Scientist: The binder covers a helical face and an adjoining strand of a RelE/ParE family toxin from Mannheimia haemolytica.

The target is: MSQFGVQQTESYFADLKHILNLLADFPTMGTSAEHIRGGLRMHTHQSHTIYYRIKADHIFIVRILHNQMNHKRYI

The starting minibinder is: MSEAERRVARIIEELKGSFLSEDDLERLSDRFNREFRRENPKLSLKFFARVVFQDGTRTVFVETRGGVVYILYLDAEGRLRDWKIRRLSSQ

Folding the sequences together gives this model.
């Protein structure tokens, strides 16, 4: 956590930043995930799925989960 | 730093030590967005993202259209332990 957590977190976020910005600009590019939770949308990027909600001016990211995980346990 | 940027930073600092649920975070995202919109109708958040890592740590990234990112460090129980602010590089 200590030596890996902060720097690894920021590097990981930098890798995802591009797709999160794209989703923020085109929030309807994802697909509905209403069957999981009301108002939820999803978009798969590489090996991860991004679950989010559309707000008035921004998106709220609920979860970013690896595709191999049982997503229902973590949403 | 703009007035909205400082007000949001002050709100985050006042929340240190508090437990922030997912619902708390979503409401906070709306509140931060209103702070920026109040200052300038062309300002807003872009995204508000909670990322949970395999070691259980949680980090919140709040990116704004004004070129500022707030980074909030939560423990595994959701308590805000620390935070920082970054300015995105100009193009």
């Amino acid at each position: 956590m200590s030596q890996f957590g902060v720097q690894q977190t920021e590097s990981y976020f930098a890798d995802l930043k591009h797709i999160l910005n794209l989703l923020a600009d085109f929030p309807t590019m994802g697909t509905s995930a209403e069957h999981i939770r009301g108002g939820l949308r999803m978009h798969t990027h590489q090996s991860h799925t991004i679950y989010y909600r559309i707000k008035a001016d921004h998106i709220f990211i609920v979860r970013i989960l690896h595709n191999q995980m049982n997503h229902k346990r973590y949403i | 730093m703009s007035e909205a940027e400082r007000r949001v930073a002050r709100i985050i600092e006042e929340l240190k030590g508090s437990f922030l649920s997912e619902d708390d975070l979503e409401r906070l995202s709306d509140r931060f967005n209103r702070e920026f919109r109040r200052e300038n109708p062309k300002l807003s958040l872009k995204f508000f993202a909670r990322v949970v890592f395999q070691d259980g740590t949680r980090t919140v990234f709040v990116e704004t259209r004004g070129g500022v990112v707030y980074i909030l460090y939560l423990d595994a129980e959701g308590r805000l332990r620390d935070w920082k602010i970054r300015r995105l590089s100009s193009q």

Colleague: The structures and outcomes here all come from computation, with no assay behind them. Edited positions are the binder's, and the residues they contact are the target's.

Scientist: Take L to T at position 25, F to E at 47, R to E at 65 and K to L at 84. Originally these contact F60, a patch of F13, L20, N21 and I59, then D25 and E10, respectively.

Colleague: That design ranks far worse, with no reliable pose. Burying a charge in a mostly hydrophobic patch is one plausible cause.

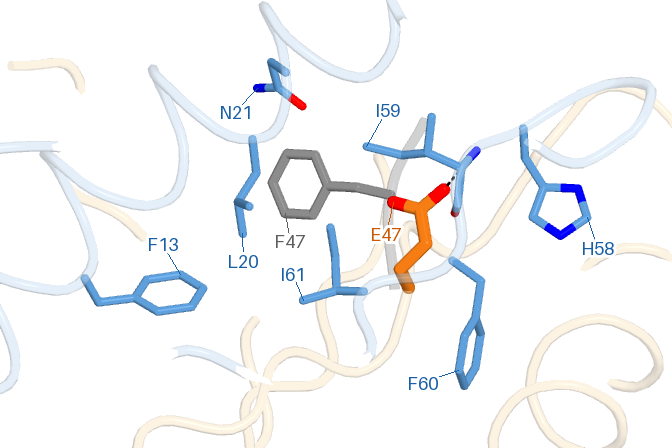
F to E at position 47 near target F13, L20 and I59, with the old side chain gray, the new orange and the target blue. Here and below, any dashes link polar atoms that lie close in one sampled model; the discussion ignores those that don't recur across predictions.

Scientist: Try E to W at position 26, K to N at 46, V to M at 51 and R to N at 65. E26 pairs with R53 and K55; the others touch N21, Y12 and D25.

Colleague: The calculation strongly disfavors it. W26 lies against R53, K55 and F60, but the salt bridges from 26 and 65 disappear, and packing may not replace them.

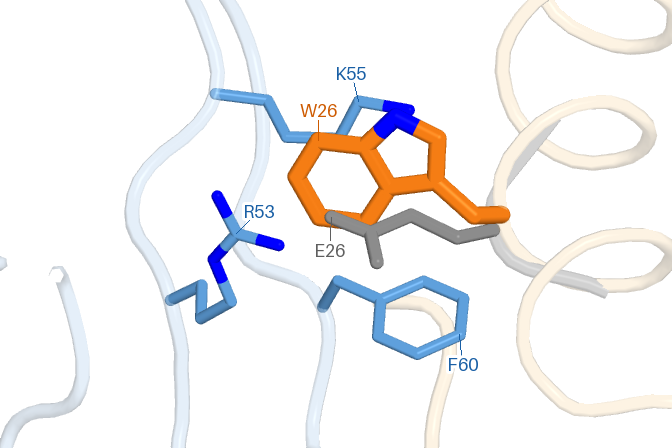
E to W at position 26, with target R53, K55 and F60.

Scientist: What about E to L at position 22, R to I at 50, V to I at 51 and R to F at 65? E22 bridges to R37 and R63, R50 sits near R63, V51 touches Y12, and R65 pairs with D25.

Colleague: It ranks much worse. New hydrophobic contacts reach F60, V62 and I64, but probably cannot offset the lost charge pairs.

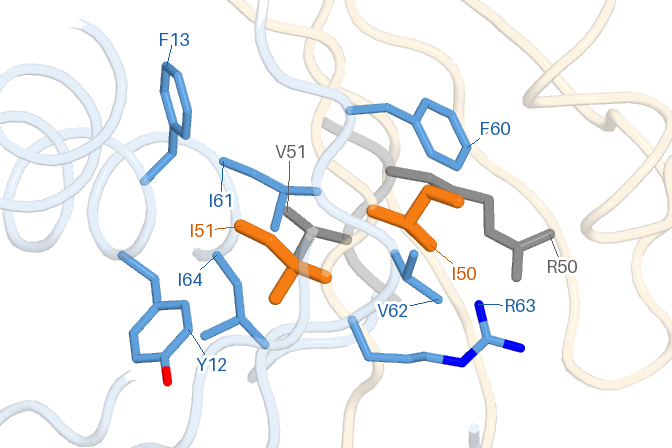
R to I at position 50 and V to I at 51, with target Y12, F60 and I64.

Scientist: Consider F to I at position 47, A to P at 49, I to V at 71 and Y to K at 73. F47 fills the hydrophobic patch, A49 meets I61, I71 grazes E10, and Y73 hydrogen-bonds to it.

Colleague: Heavily disfavored, and its placement is uncertain. Proline may distort the binder strand that pairs with the target's.

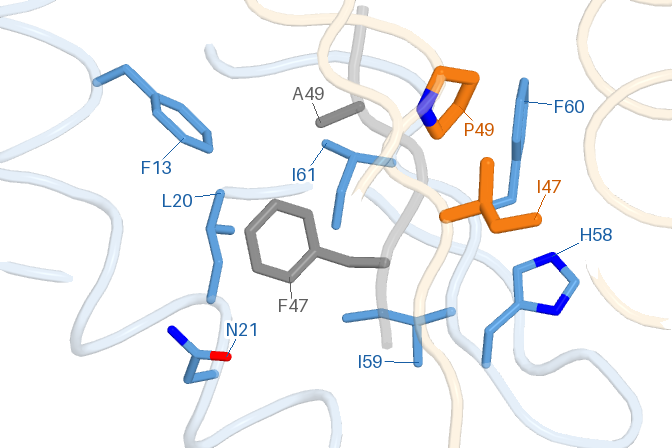
F to I at position 47 and A to P at 49, overlaid on the earlier pose near target F13, I59 and I61.

Scientist: And T to S at position 59, E to W at 63, R to M at 65 and L to Q at 88? T59 touches T9, E63 contacts K17 and N21, R65 pairs with D25, and L88 rests on K17.

Colleague: This ranks far below the start. S59 hydrogen-bonds to T9 and W63 covers F13 and K17, but losing the salt bridges from 63 and 65 may cost more.

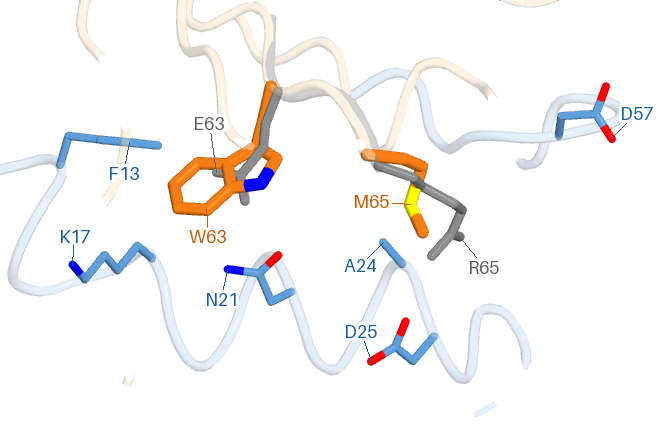
E to W at position 63 and R to M at 65, with target F13, K17 and D25.

Scientist: Suppose E to D at position 26, S to V at 29 and V to I at 51. E26 reaches R53 and K55, S29 hydrogen-bonds to H58, and V51 meets Y12.

Colleague: Much worse in rank, without a dependable pose. Aspartate may be too short, and valine lacks serine's hydroxyl.

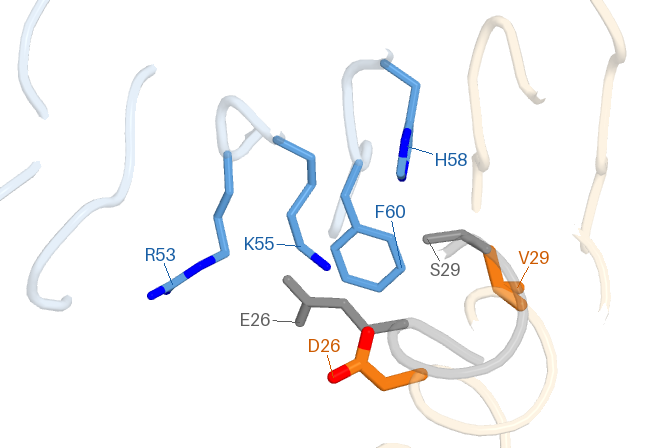
E to D at position 26 and S to V at 29, with target R53, K55 and H58.

Scientist: Take I to L at position 12, K to R at 46, F to Y at 47 and F to Q at 53. I12 has no stable contact, K46 meets N21, F47 fills the patch, and F53 touches T9.

Colleague: It ranks better and becomes the running best. R46 keeps N21 and adds a salt bridge to D25, while Y47 still covers F13, L20 and I59. L12 and Q53 make no lasting contact. The new charge pair may help, though no edit is isolated.

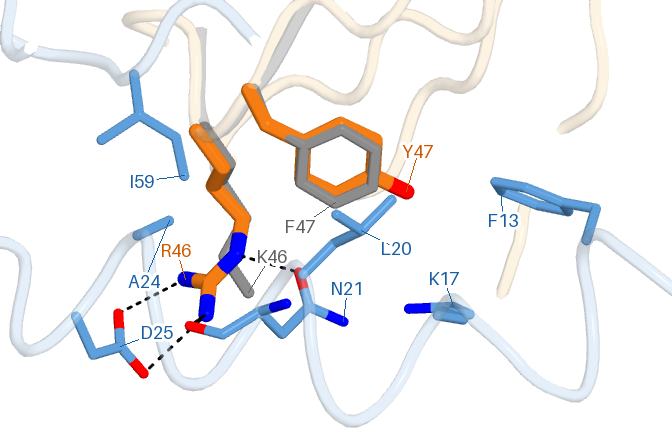
F to Y at position 47 and K to R at 46, with target F13, L20, N21 and D25.

Scientist: From there, try E to H at position 26, T to S at 59 and F to Y at 61. E26 pairs with R53 and K55, T59 brushes T9, and F61 contacts T9 and F13.

Colleague: The calculation disfavors that by a wide margin. H26 hydrogen-bonds to K55 without either salt bridge, and Y61 loses T9. The missing negative charge is a likely contributor.

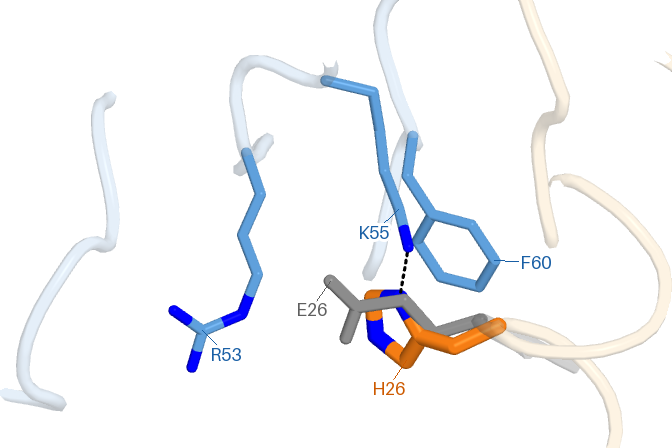
E to H at position 26, with target R53, K55 and F60.

Scientist: What about S to P at position 44, R to A at 46, Y to N at 47 and Q to N at 53? S44 touches D57, R46 holds N21 and D25, Y47 covers the patch, and Q53 has no regular partner.

Colleague: It ranks far worse, and no trustworthy pose emerges. Shrinking both 46 and 47 probably removes too much contact.

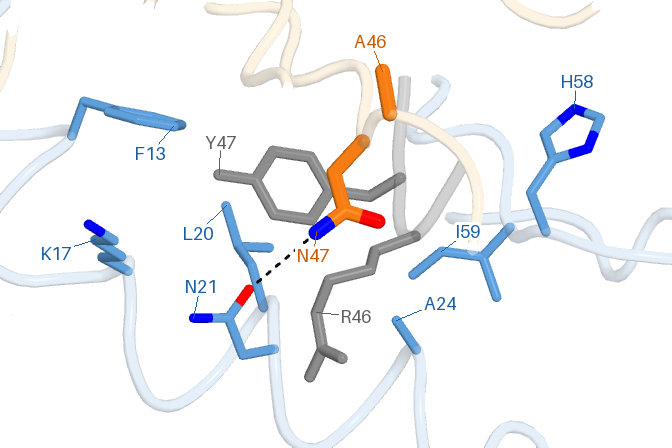
Y to N at position 47 and R to A at 46, with target F13, L20 and N21.

Scientist: Consider L to I at position 25, S to R at 29 and R to Y at 46. These currently contact F60, H58, and both N21 and D25, respectively.

Colleague: Strongly disfavored, with the binding mode unresolved. Tyrosine cannot form a salt bridge, and arginine may crowd the target's H58.

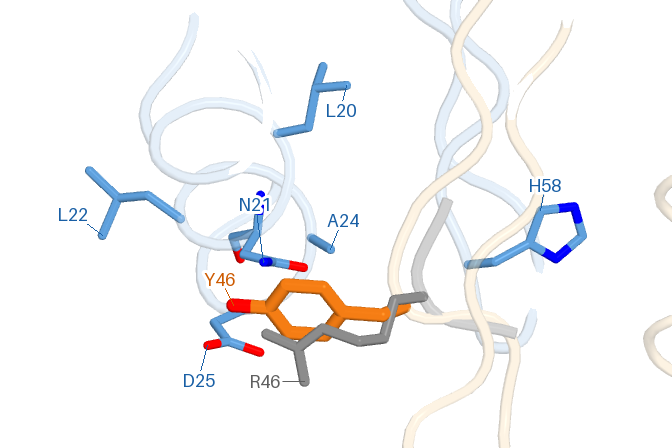
R to Y at position 46, overlaid on the earlier pose near target N21 and D25.

Scientist: And F to L at position 48, A to G at 49, V to H at 51 and R to K at 65? F48 lies on F60, A49 meets I61, V51 skims Y12, L16 and I64, and R65 hydrogen-bonds to D57's backbone.

Colleague: That falls far down the ranking, lacking a credible pose. Smaller residues at 48 and 49 may loosen the packing along the paired strands.

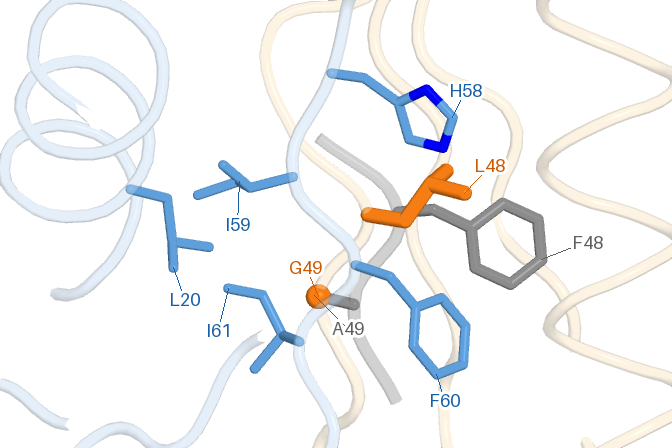
F to L at position 48 and A to G at 49, overlaid on the earlier pose near target F60 and I61.

Scientist: Suppose E to F at position 26, R to V at 46 and A to H at 49. E26 pairs with R53 and K55, R46 with D25, and A49 touches I61.

Colleague: The calculation heavily disfavors it and cannot place it confidently. Both charged side chains are gone, and histidine may be too bulky at 49.

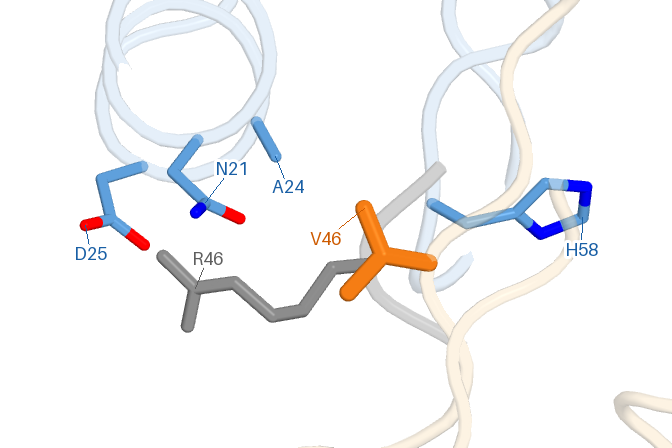
R to V at position 46, overlaid on the earlier pose near target N21 and D25.

Scientist: Try E to R at position 26, Y to F at 47 and E to R at 63. E26 pairs with R53 and K55, Y47 covers the patch, and E63 pairs with K17.

Colleague: It ranks much worse, with no settled pose. Both arginines would face positive charges, so repulsion is likely.

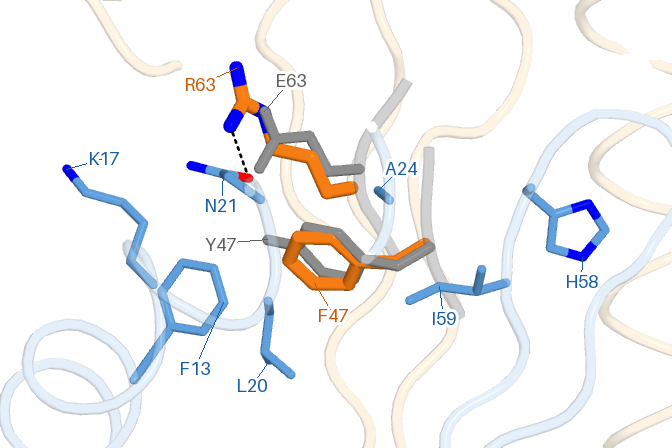
Y to F at position 47 and E to R at 63, with target F13, K17 and L20.

Scientist: Take E to R at position 22, L to I at 25, S to T at 29 and Y to F at 47. They contact R37 and R63, then F60, H58 and the patch.

Colleague: Far worse in rank, and the pose is unreliable. Phenylalanine fits at 47 in the starting design, so the charge reversal at 22 is a likelier cause.

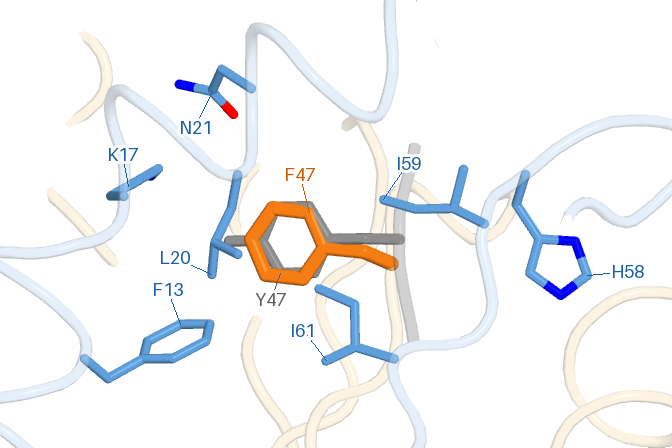
Y to F at position 47, with target F13, L20 and I59.

Scientist: What about R to Q at position 50, V to G at 51 and T to A at 59? R50 sits near the like-charged R63, V51 skims Y12, L16 and I64, and T59 brushes T9.

Colleague: The calculation favors it, making it the running best. Q50 forms backbone hydrogen bonds with I61 and I64, A59 settles against Y12, and G51 only grazes Y12 and I64. Binder E22 also gains R53 and V62. Less repulsion and less bulk may together allow a closer fit.

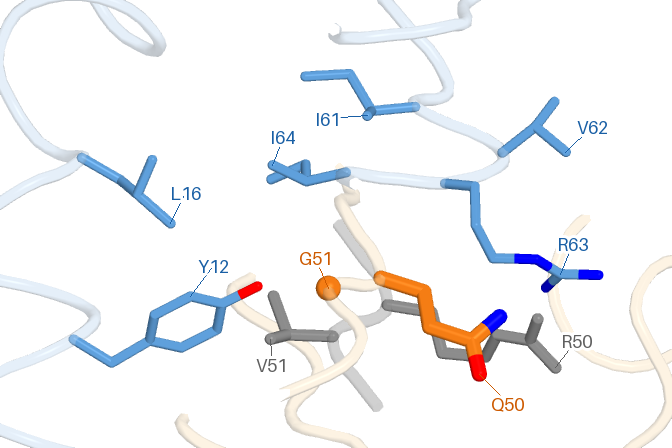
R to Q at position 50 and V to G at 51, with target Y12, I61, R63 and I64.

Scientist: On that design, consider L to M at position 45, A to P at 49, G to V at 51 and Q to H at 54. L45 touches H58 and A49 meets I61; G51 grazes Y12 and I64, and Q54 grazes H66 and M69.

Colleague: It ranks far worse, with no convincing pose. Proline may disrupt the strand pairing, although the other edits could contribute.

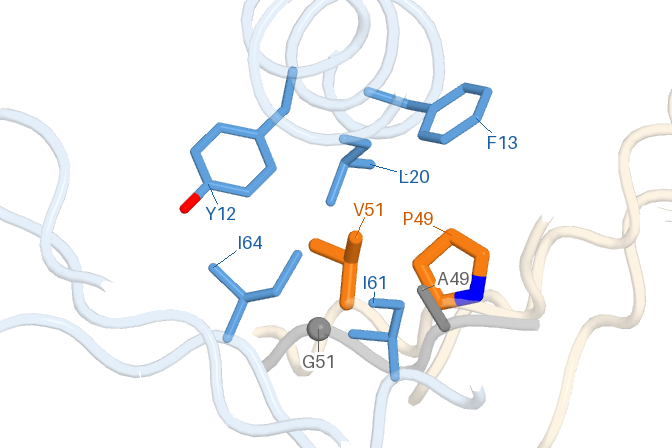
A to P at position 49 and G to V at 51, with target Y12, I61 and I64.

Scientist: Which design is best overall?

Colleague: The one carrying L12, R46, Y47, Q50, G51, Q53 and A59. It ranks better than the start, with a confidently predicted interface.

Its sequence is: MSEAERRVARILEELKGSFLSEDDLERLSDRFNREFRRENPKLSLRYFAQGVQQDGTRAVFVETRGGVVYILYLDAEGRLRDWKIRRLSSQ

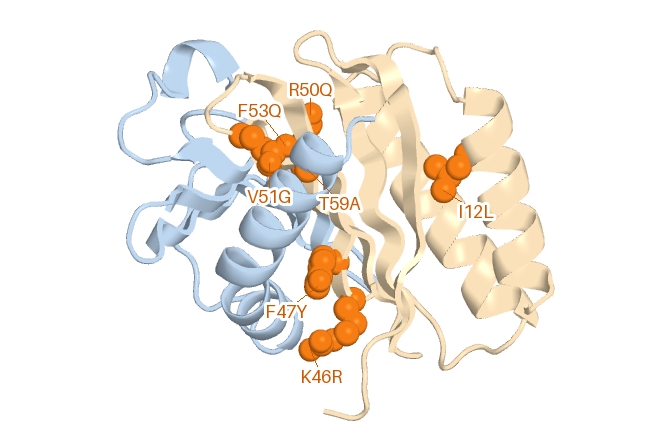
The whole final complex, with the target pale blue, the binder pale orange and changed side chains as orange spheres.

Scientist: What does this target want from a binder?

Colleague: The predictions favor a binder strand, positions 46 to 52, paired with target I59 to I64. It has arginine at 46 for N21 and D25, aromatics at 47 and 48 for L20, I59 and F60, small residues at 49 and 51, and a neutral one at 50. Binder A59 and F61 cover target Y12 and F13.

On the binder's helix, they favor glutamates at 22 and 26 facing target R37, R53, K55 and R63, with leucine at 25 against F60 and serine at 29 against H58. They disfavor designs that reverse those charges, trade salt bridges for hydrophobic bulk or put proline in the pairing strand. Since the edits come in groups, each single preference remains an inference.